# Nanobody design against a Limoniibacter endophyticus surface antigen domain-containing protein

Target sequence: MSVMGSAKQPPVDTDVRTGAVVSSSPAVDSAASSDMFTIRNAVTSTDLEQAAVQPLAWANAETGSRGIIEKIQQYEEQNRLCRKFEVLRESYKGVAMFDGDACVANNGEWMVRRFEQR

Starting nanobody (both chains are numbered sequentially): QVQLVESGGGLVQAGGSLTLSCVASGRTISLYNMGWFRQAPGKEREFVAAITLRRGRTNYADSVKGRFTISRDDAKNTVYLQMNSLKPEETAVYYCAASEVLTRLYREDYYDYWGQGTQVTVSS

The two are predicted to dock like this:
């Protein structure tokens, strides 16, 4: 019987190539990963026009982190919709600026390609 | 890529009104959030008004709220600034600007495309 040769784990970082925080290791800063997904959701919201005329705040209740989305710029790359963003992150480690980049994948979901402290 | 030309500036008495126009070419303004800025002699350029590309949401500097109105006509590729109840301290060169940035459009460094400006002089 024992045909259980499928213990392979899928590659985790194939969707993120530029040094983004998304990691396959559970020991890596999970607060930063949780904050990255919170920020991604804020920057990919379909109604960003309110953020154009007033500050866009973000907050992650799981981590206690918070901040401001400073800049979002939309562009196309190989017919894919992309957004690059600059965000202030206040976390238990202090306050820092982060740069990020996300694009719409073939399945319609936004995938973060880069999320790096400045 | 997008080129912007302001017009409609001139001399106006305090308390008067003036409408500025900003005609775009090269690209449609439907792709951009649009703004007006001004620079008085010896001062830094300051934000006046902005209008978003799809729903036309607006933001104004506190000093002009209730007196100035920004609008856009994407079919004419034109942005307007209606200025009422003008004050002498509003004498400045007025600039039209365009941005691909989606946030915080009161920041002048978020605008990549600028007109040459049009002079507005408000006499007392």
């Amino acid at each position: 019987m024992s045909v259980m040769g499928s213990a392979k784990q899928p590659p985790v970082d194939t969707d993120v190539r530029t040094g983004a925080v998304v990691s396959s290791s559970p020991a890596v800063d999970s607060a930063a990963s949780s904050d990255m997904f919170t920020i991604r959701n804020a920057v990919t919201s379909t109604d960003l026009e309110q953020a154009a005329v007033q500050p866009l705040a973000w907050a992650n209740a799981e981590t206690g982190s918070r901040g401001i989305i400073e800049k979002i710029q939309q562009y196309e790359e190989q017919n894919r919709l992309c957004r690059k963003f600059e965000v202030l992150r206040e976390s238990y480690k202090g306050v820092a600026m982060f740069d990020g980049d996300a694009c719409v994948a073939n399945n319609g979901e936004w995938m973060v390609r880069r999320f790096e402290q400045r | 890529q997008v080129q912007l030309v302001e017009s409609g500036g001139g001399l106006v008495q305090a308390g008067g009104s003036l409408t500025l126009s900003c005609v775009a070419s090269g690209r449609t303004i439907s792709l951009y959030n649009m703004g007006w800025f001004r620079q008085a002699p010896g001062k830094e350029r300051e934000f006046v008004a902005a209008i978003t590309l799809r729903r036309g949401r607006t933001n104004y500097a506190d000093s002009v709220k209730g007196r100035f109105t920004i609008s856009r006509d994407d079919a004419k590729n034109t942005v307007y600034l209606q200025m009422n109840s003008l004050k002498p301290e509003e004498t400045a060169v007025y600039y039209c600007a365009a941005s691909e940035v989606l946030t915080r459009l009161y920041r002048e460094d978020y605008y990549d495309y600028w007109g040459q400006g049009t002079q507005v002089t408000v006499s007392s």

All structures and binding effects here are model predictions, and experiments might show something different.

## CDR2 and binder position 103

The first candidate, R57->V in CDR2, is expected to enhance affinity. The arginine lies against target E49 and Q50, whereas valine touches only E49. Elsewhere, binder R55 gains a salt bridge to target E49, binder E100 a backbone hydrogen bond to target Q74, and binder L102 a contact with target R83. A compact side chain may let the loops settle more closely. This becomes the best design so far.

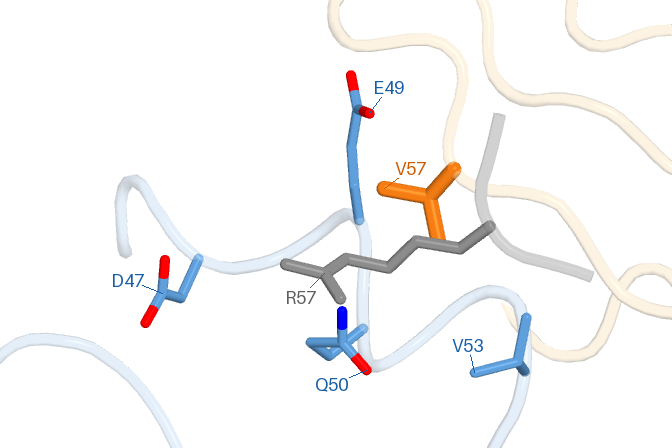
R57->V beside target E49 and Q50, with the old side chain gray, the new one orange and target residues blue. Throughout, dashed lines are the polar contacts of just the one model drawn; the text follows the consensus of the predictions, so the two can differ.

With L53->Y + T103->W, affinity is expected to fall sharply. Binder L53 only grazes target E49, and tyrosine finds no stable partner. In CDR3, T103 rests on target A51 and I72 and hydrogen-bonds to the backbone of target E70 and I72. Tryptophan instead lies against target K71 and Q73, and the nanobody shifts. Its bulk is a plausible cause, though the changes are not tested separately.

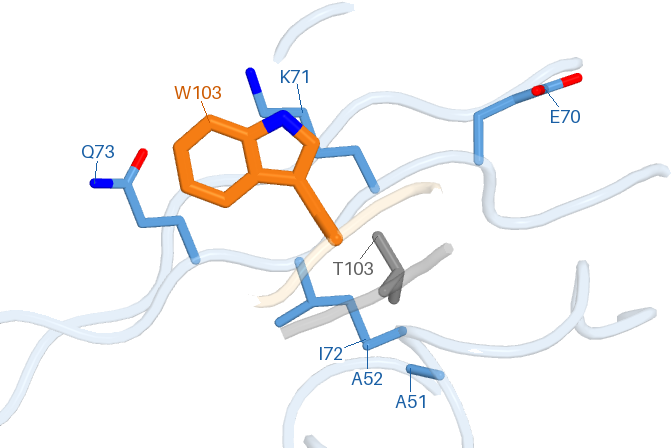
T103->W near target A51, E70, K71, I72 and Q73.

R54->S + V57->R is expected to reduce affinity greatly. Serine hydrogen-bonds to target E49 but loses R54's bond to the backbone of target T46. With arginine back at 57, the salt bridge from binder R55 to target E49 and the backbone bond from binder E100 to target Q74 disappear. Reversing the earlier change may explain part of the loss.

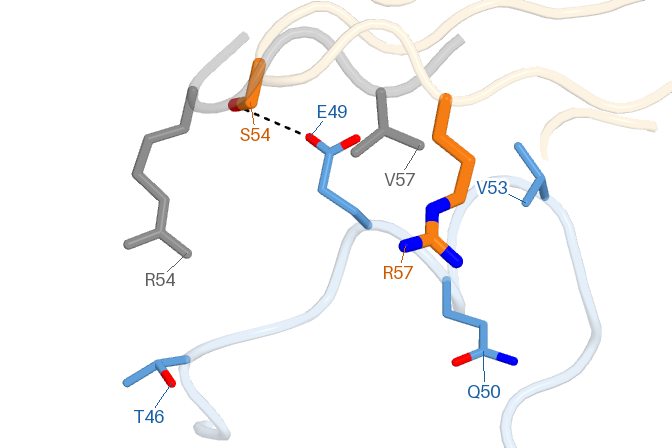
R54->S + V57->R near target T46, E49 and Q50.

Reduced affinity is also expected for V57->A. Alanine still touches target E49, but binder R54 loses its hydrogen bonds to target T46 and E49, and binder R55 its salt bridge to E49. Valine's branched side chain may support the loop better than a methyl group does.

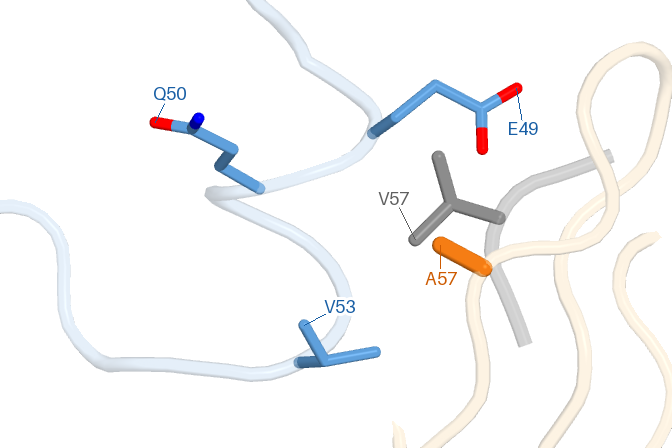
V57->A beside target E49, Q50 and V53.

The candidate R54->K + T103->D is expected to reduce affinity severely, and no reliable complex emerges. Aspartate would put a negative charge where threonine meets backbone and nonpolar side chains, close to target E70. Lysine may contribute too, as it lacks arginine's hydrogen-bonding geometry.

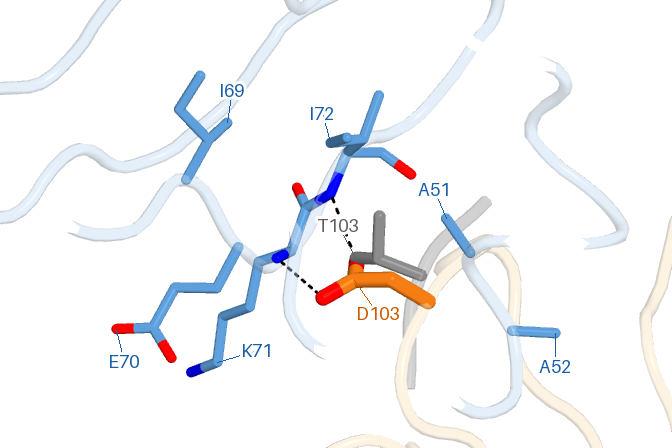
T103->D near target A51, E70 and I72.

For V57->S + N59->E, the expectation is reduced affinity. Serine forms a hydrogen bond to target E49, and glutamate keeps asparagine's contact with target V53. However, binder R54 and R55 lose the same interactions as with alanine at 57, suggesting that the new bond does not make up for a smaller side chain. The added negative charge could also matter.

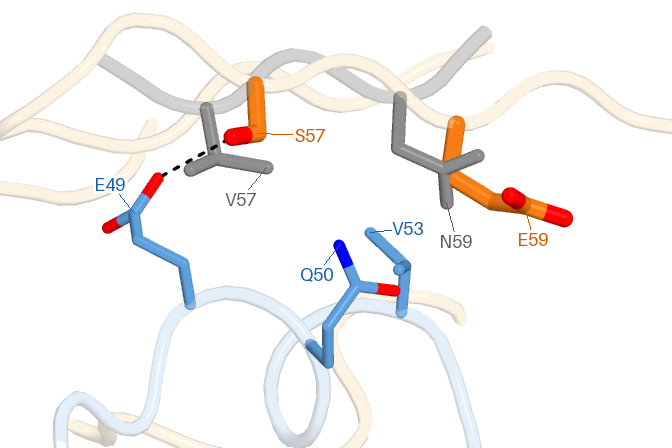
V57->S + N59->E beside target E49, Q50 and V53.

## CDR3 along the target strand

L102->F is expected to reduce affinity substantially. Leucine bonds backbone to backbone with I72, in a target strand, while its side chain sits against target I72, Q74 and R83. Phenylalanine keeps the backbone bond and the Q74 contact but trades I72 and R83 for target L48. Binder R104 also loses its backbone bond to target A51, and CDR2 loses polar contacts, so the ring appears to unsettle both loops.

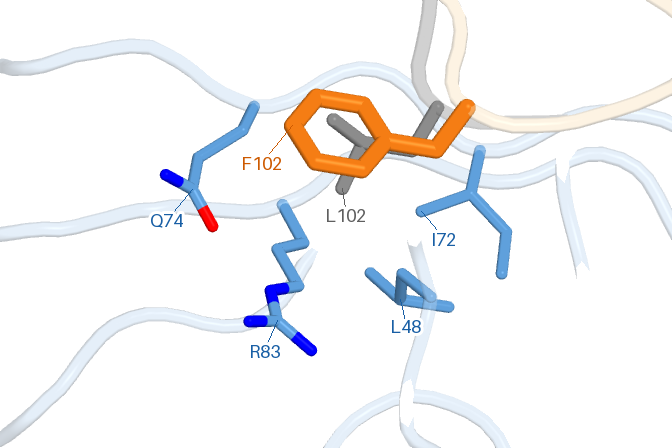
L102->F among target L48, I72, Q74 and R83.

A large drop in affinity is likewise expected from R54->N + L102->F. Asparagine retains the backbone bond to target E49 but not the bond to target T46. Phenylalanine again turns toward target L48, and a new backbone bond to target A52 does not compensate. Since L102->F fares badly alone, this says little about asparagine.

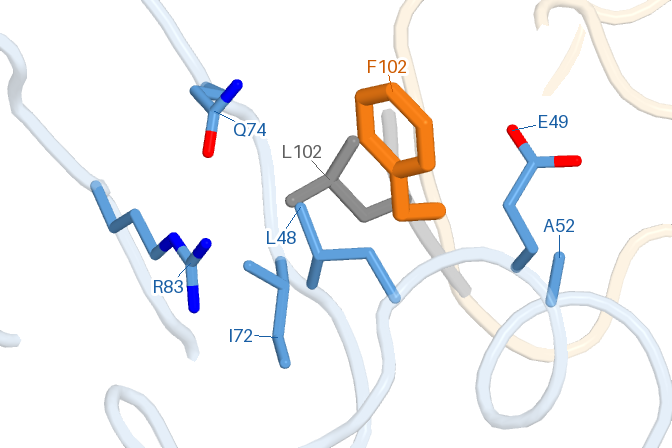
L102->F near target L48, A52, I72, Q74 and R83.

L102->V is expected to reduce affinity markedly and leaves the binding position uncertain. Valine is shorter and branches nearer the backbone, so it may fail to fill the space between target I72, Q74 and R83. Hydrophobicity alone seems insufficient here.

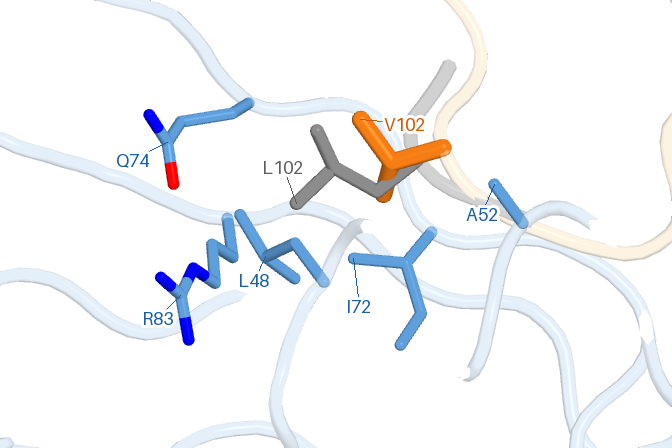
L102->V near target I72, Q74 and R83.

With T103->Q, affinity is expected to decrease. Glutamine touches target A52 but gives up threonine's contacts with target A51 and I72 and its bonds to the strand backbone. Neighboring binder R104 and L105 also lose contacts. The longer side chain probably places its polar group beyond the spot that threonine's hydroxyl reaches.

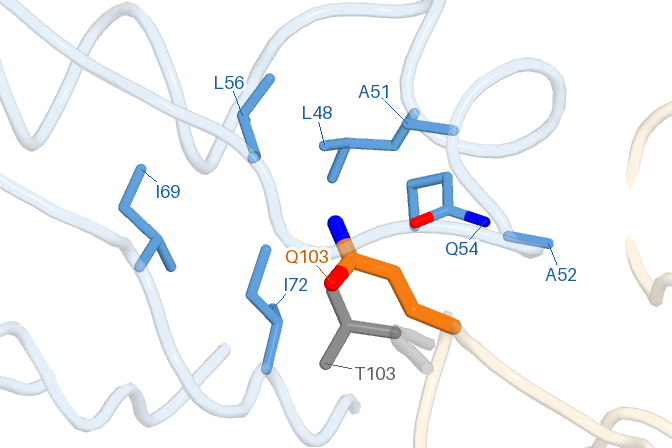
T103->Q near target A51, A52 and I72.

T58->N + T103->W is expected to reduce affinity considerably, with no dependable placement on the target. Binder T58 only brushes target V53, so the loss of T103's close fit is the likelier cause, although neither change is isolated.

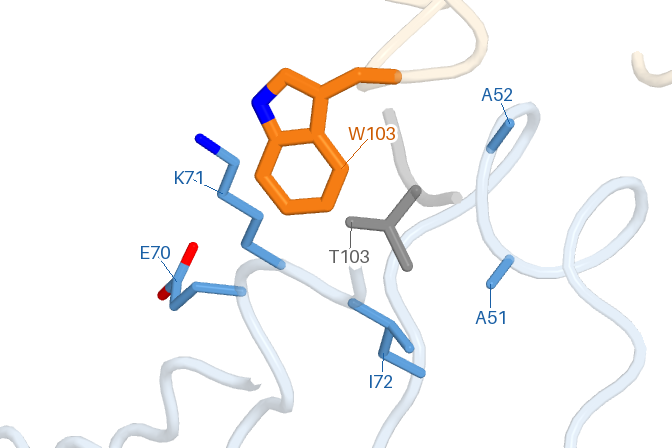
T103->W near target A51, A52, E70 and I72.

## Around target A52, E70 and I72

Much lower affinity is expected for L105->R, which yields no credible complex. Binder L105 bonds to the backbone of A52, in a target helix, and covers its methyl group. A long, charged side chain is probably a poor match for this small nonpolar contact.

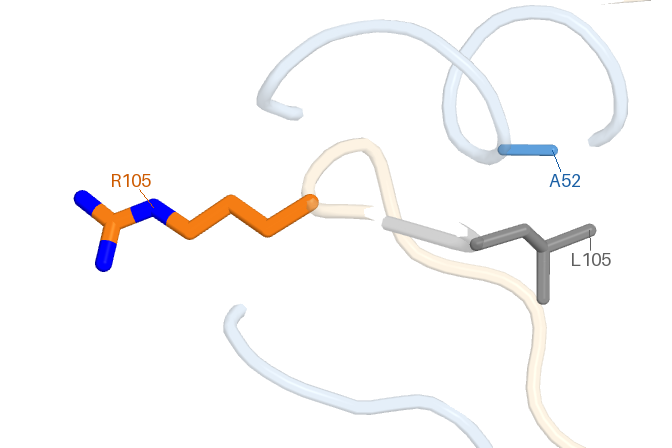
L105->R beside target A52, with the variant laid onto the earlier design's pose.

Y110->L is expected to reduce affinity steeply, again without a reliable binding position. The tyrosine hydrogen-bonds to the backbone of target E70 and lies against target K71. Leucine has neither the hydroxyl nor the flat ring, and either may be needed.

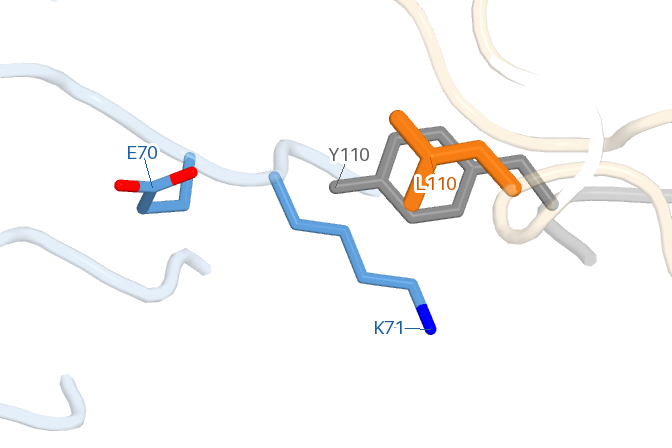
Y110->L beside target E70 and K71.

For V57->W + L102->G, a major loss of affinity is expected, and the complex is too uncertain to assign contacts. Glycine removes the side chain that meets target I72, Q74 and R83, while tryptophan adds bulk beside target E49. Either could be responsible.

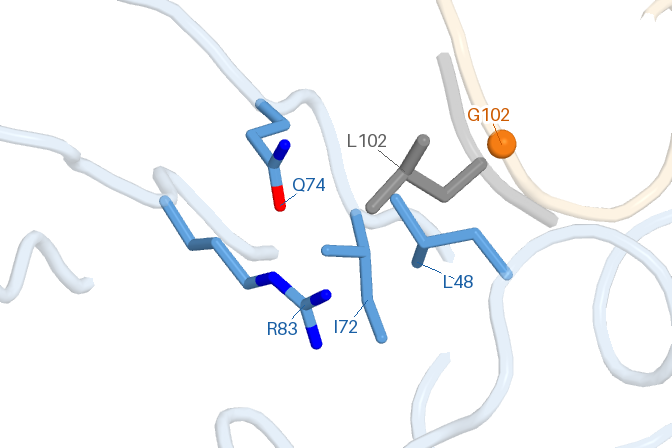
L102->G near target I72, Q74 and R83.

R104->Y is expected to leave affinity about unchanged. Tyrosine keeps the backbone bonds to target A51 and A52 but loses arginine's salt bridge to target E70. In exchange, it lies against target Q54, P55, I69 and E70 and hydrogen-bonds to the backbone of target L56 and I69. Binder R54 and T103 lose their bonds to target T46 and E70, respectively, so gains and losses appear to cancel. The best design so far still carries only R57->V.

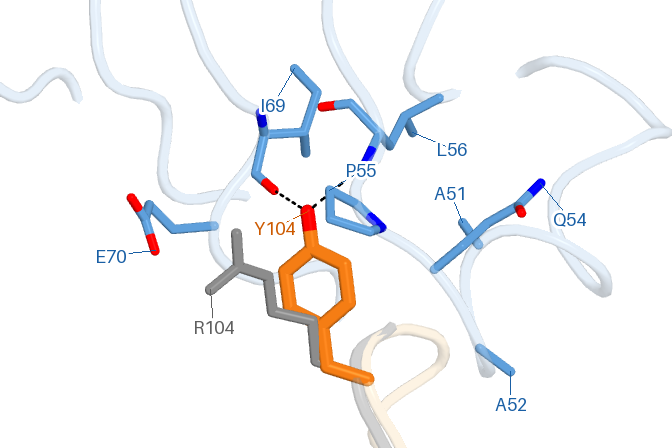
R104->Y among target Q54, P55, L56, I69 and E70.

T103->Y is expected to reduce affinity strongly and gives no trustworthy complex. Tyrosine retains a hydroxyl, but at the far end of a ring that probably cannot fit between target A51 and I72.

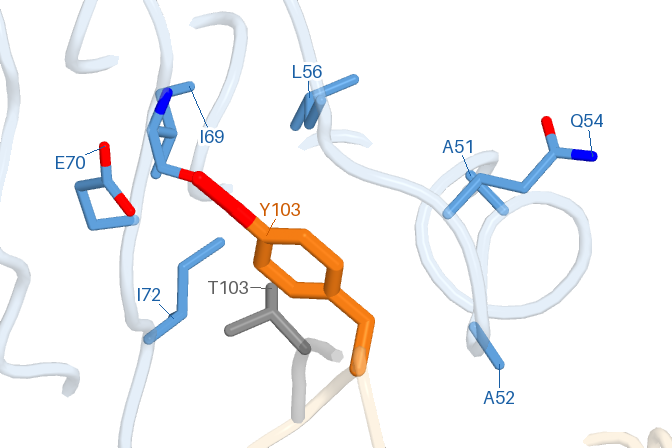
T103->Y near target A51, E70 and I72.

With R54->S + R104->L, affinity is expected to rise. Serine hydrogen-bonds to target E49 in place of arginine's bonds to the backbone of target T46 and to E49. Leucine preserves the backbone bonds to target A51 and A52 and rests on target Q54, P55 and E70, while binder R107 takes over the salt bridge to E70. This nonpolar contact with charge pairing retained may outweigh the loss of polar bonds from binder R55 to target E49 and from binder E100 to target Q74. Neither change is tested alone, and both are carried forward.

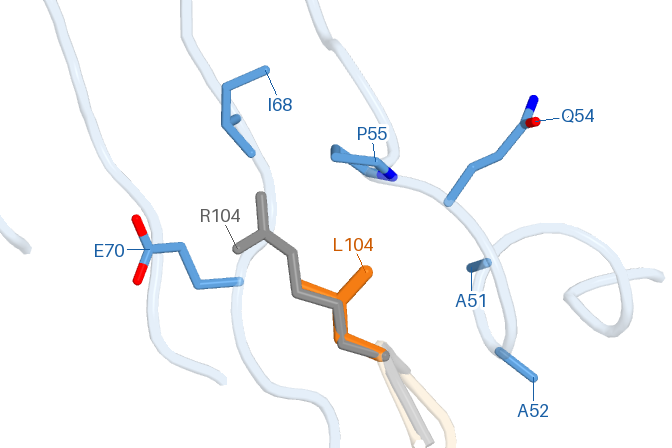
R104->L beside target A51, A52, Q54, P55 and E70.

## The resulting interface

The best design overall carries R54->S + R57->V + R104->L. It is expected to enhance affinity greatly over the starting nanobody, and its modelled interface is moderately confident.

Final sequence: QVQLVESGGGLVQAGGSLTLSCVASGRTISLYNMGWFRQAPGKEREFVAAITLSRGVTNYADSVKGRFTISRDDAKNTVYLQMNSLKPEETAVYYCAASEVLTLLYREDYYDYWGQGTQVTVSS

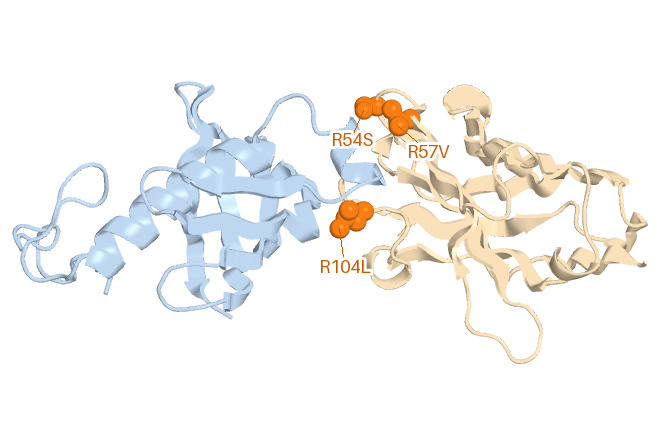
The whole final complex, with the target pale blue, the binder pale orange and side chains that differ from the start as orange spheres.

The predictions favor a CDR3 whose backbone bonds to target I72 through position 102 and to target A51 and A52 through 104 and 105. They favor leucine at 102 against target I72 and Q74, and threonine at 103, with its hydroxyl close to the strand backbone. Leucine at 105 covers target A52, and tyrosine at 110 meets target E70 and K71. Position 104 is more tolerant, accepting arginine, tyrosine or, alongside serine at 54, leucine, with binder R107 then pairing with target E70.

In CDR2, the predictions favor surrounding target E49 with the hydroxyls of binder T52 and S54 and a medium-sized valine at 57, while binder R55 pairs with target D47. They disfavor shrinking position 57 to alanine, making 102 larger or smaller, placing long or aromatic side chains at 103, putting arginine at 105, and exchanging the tyrosine at 110 for leucine.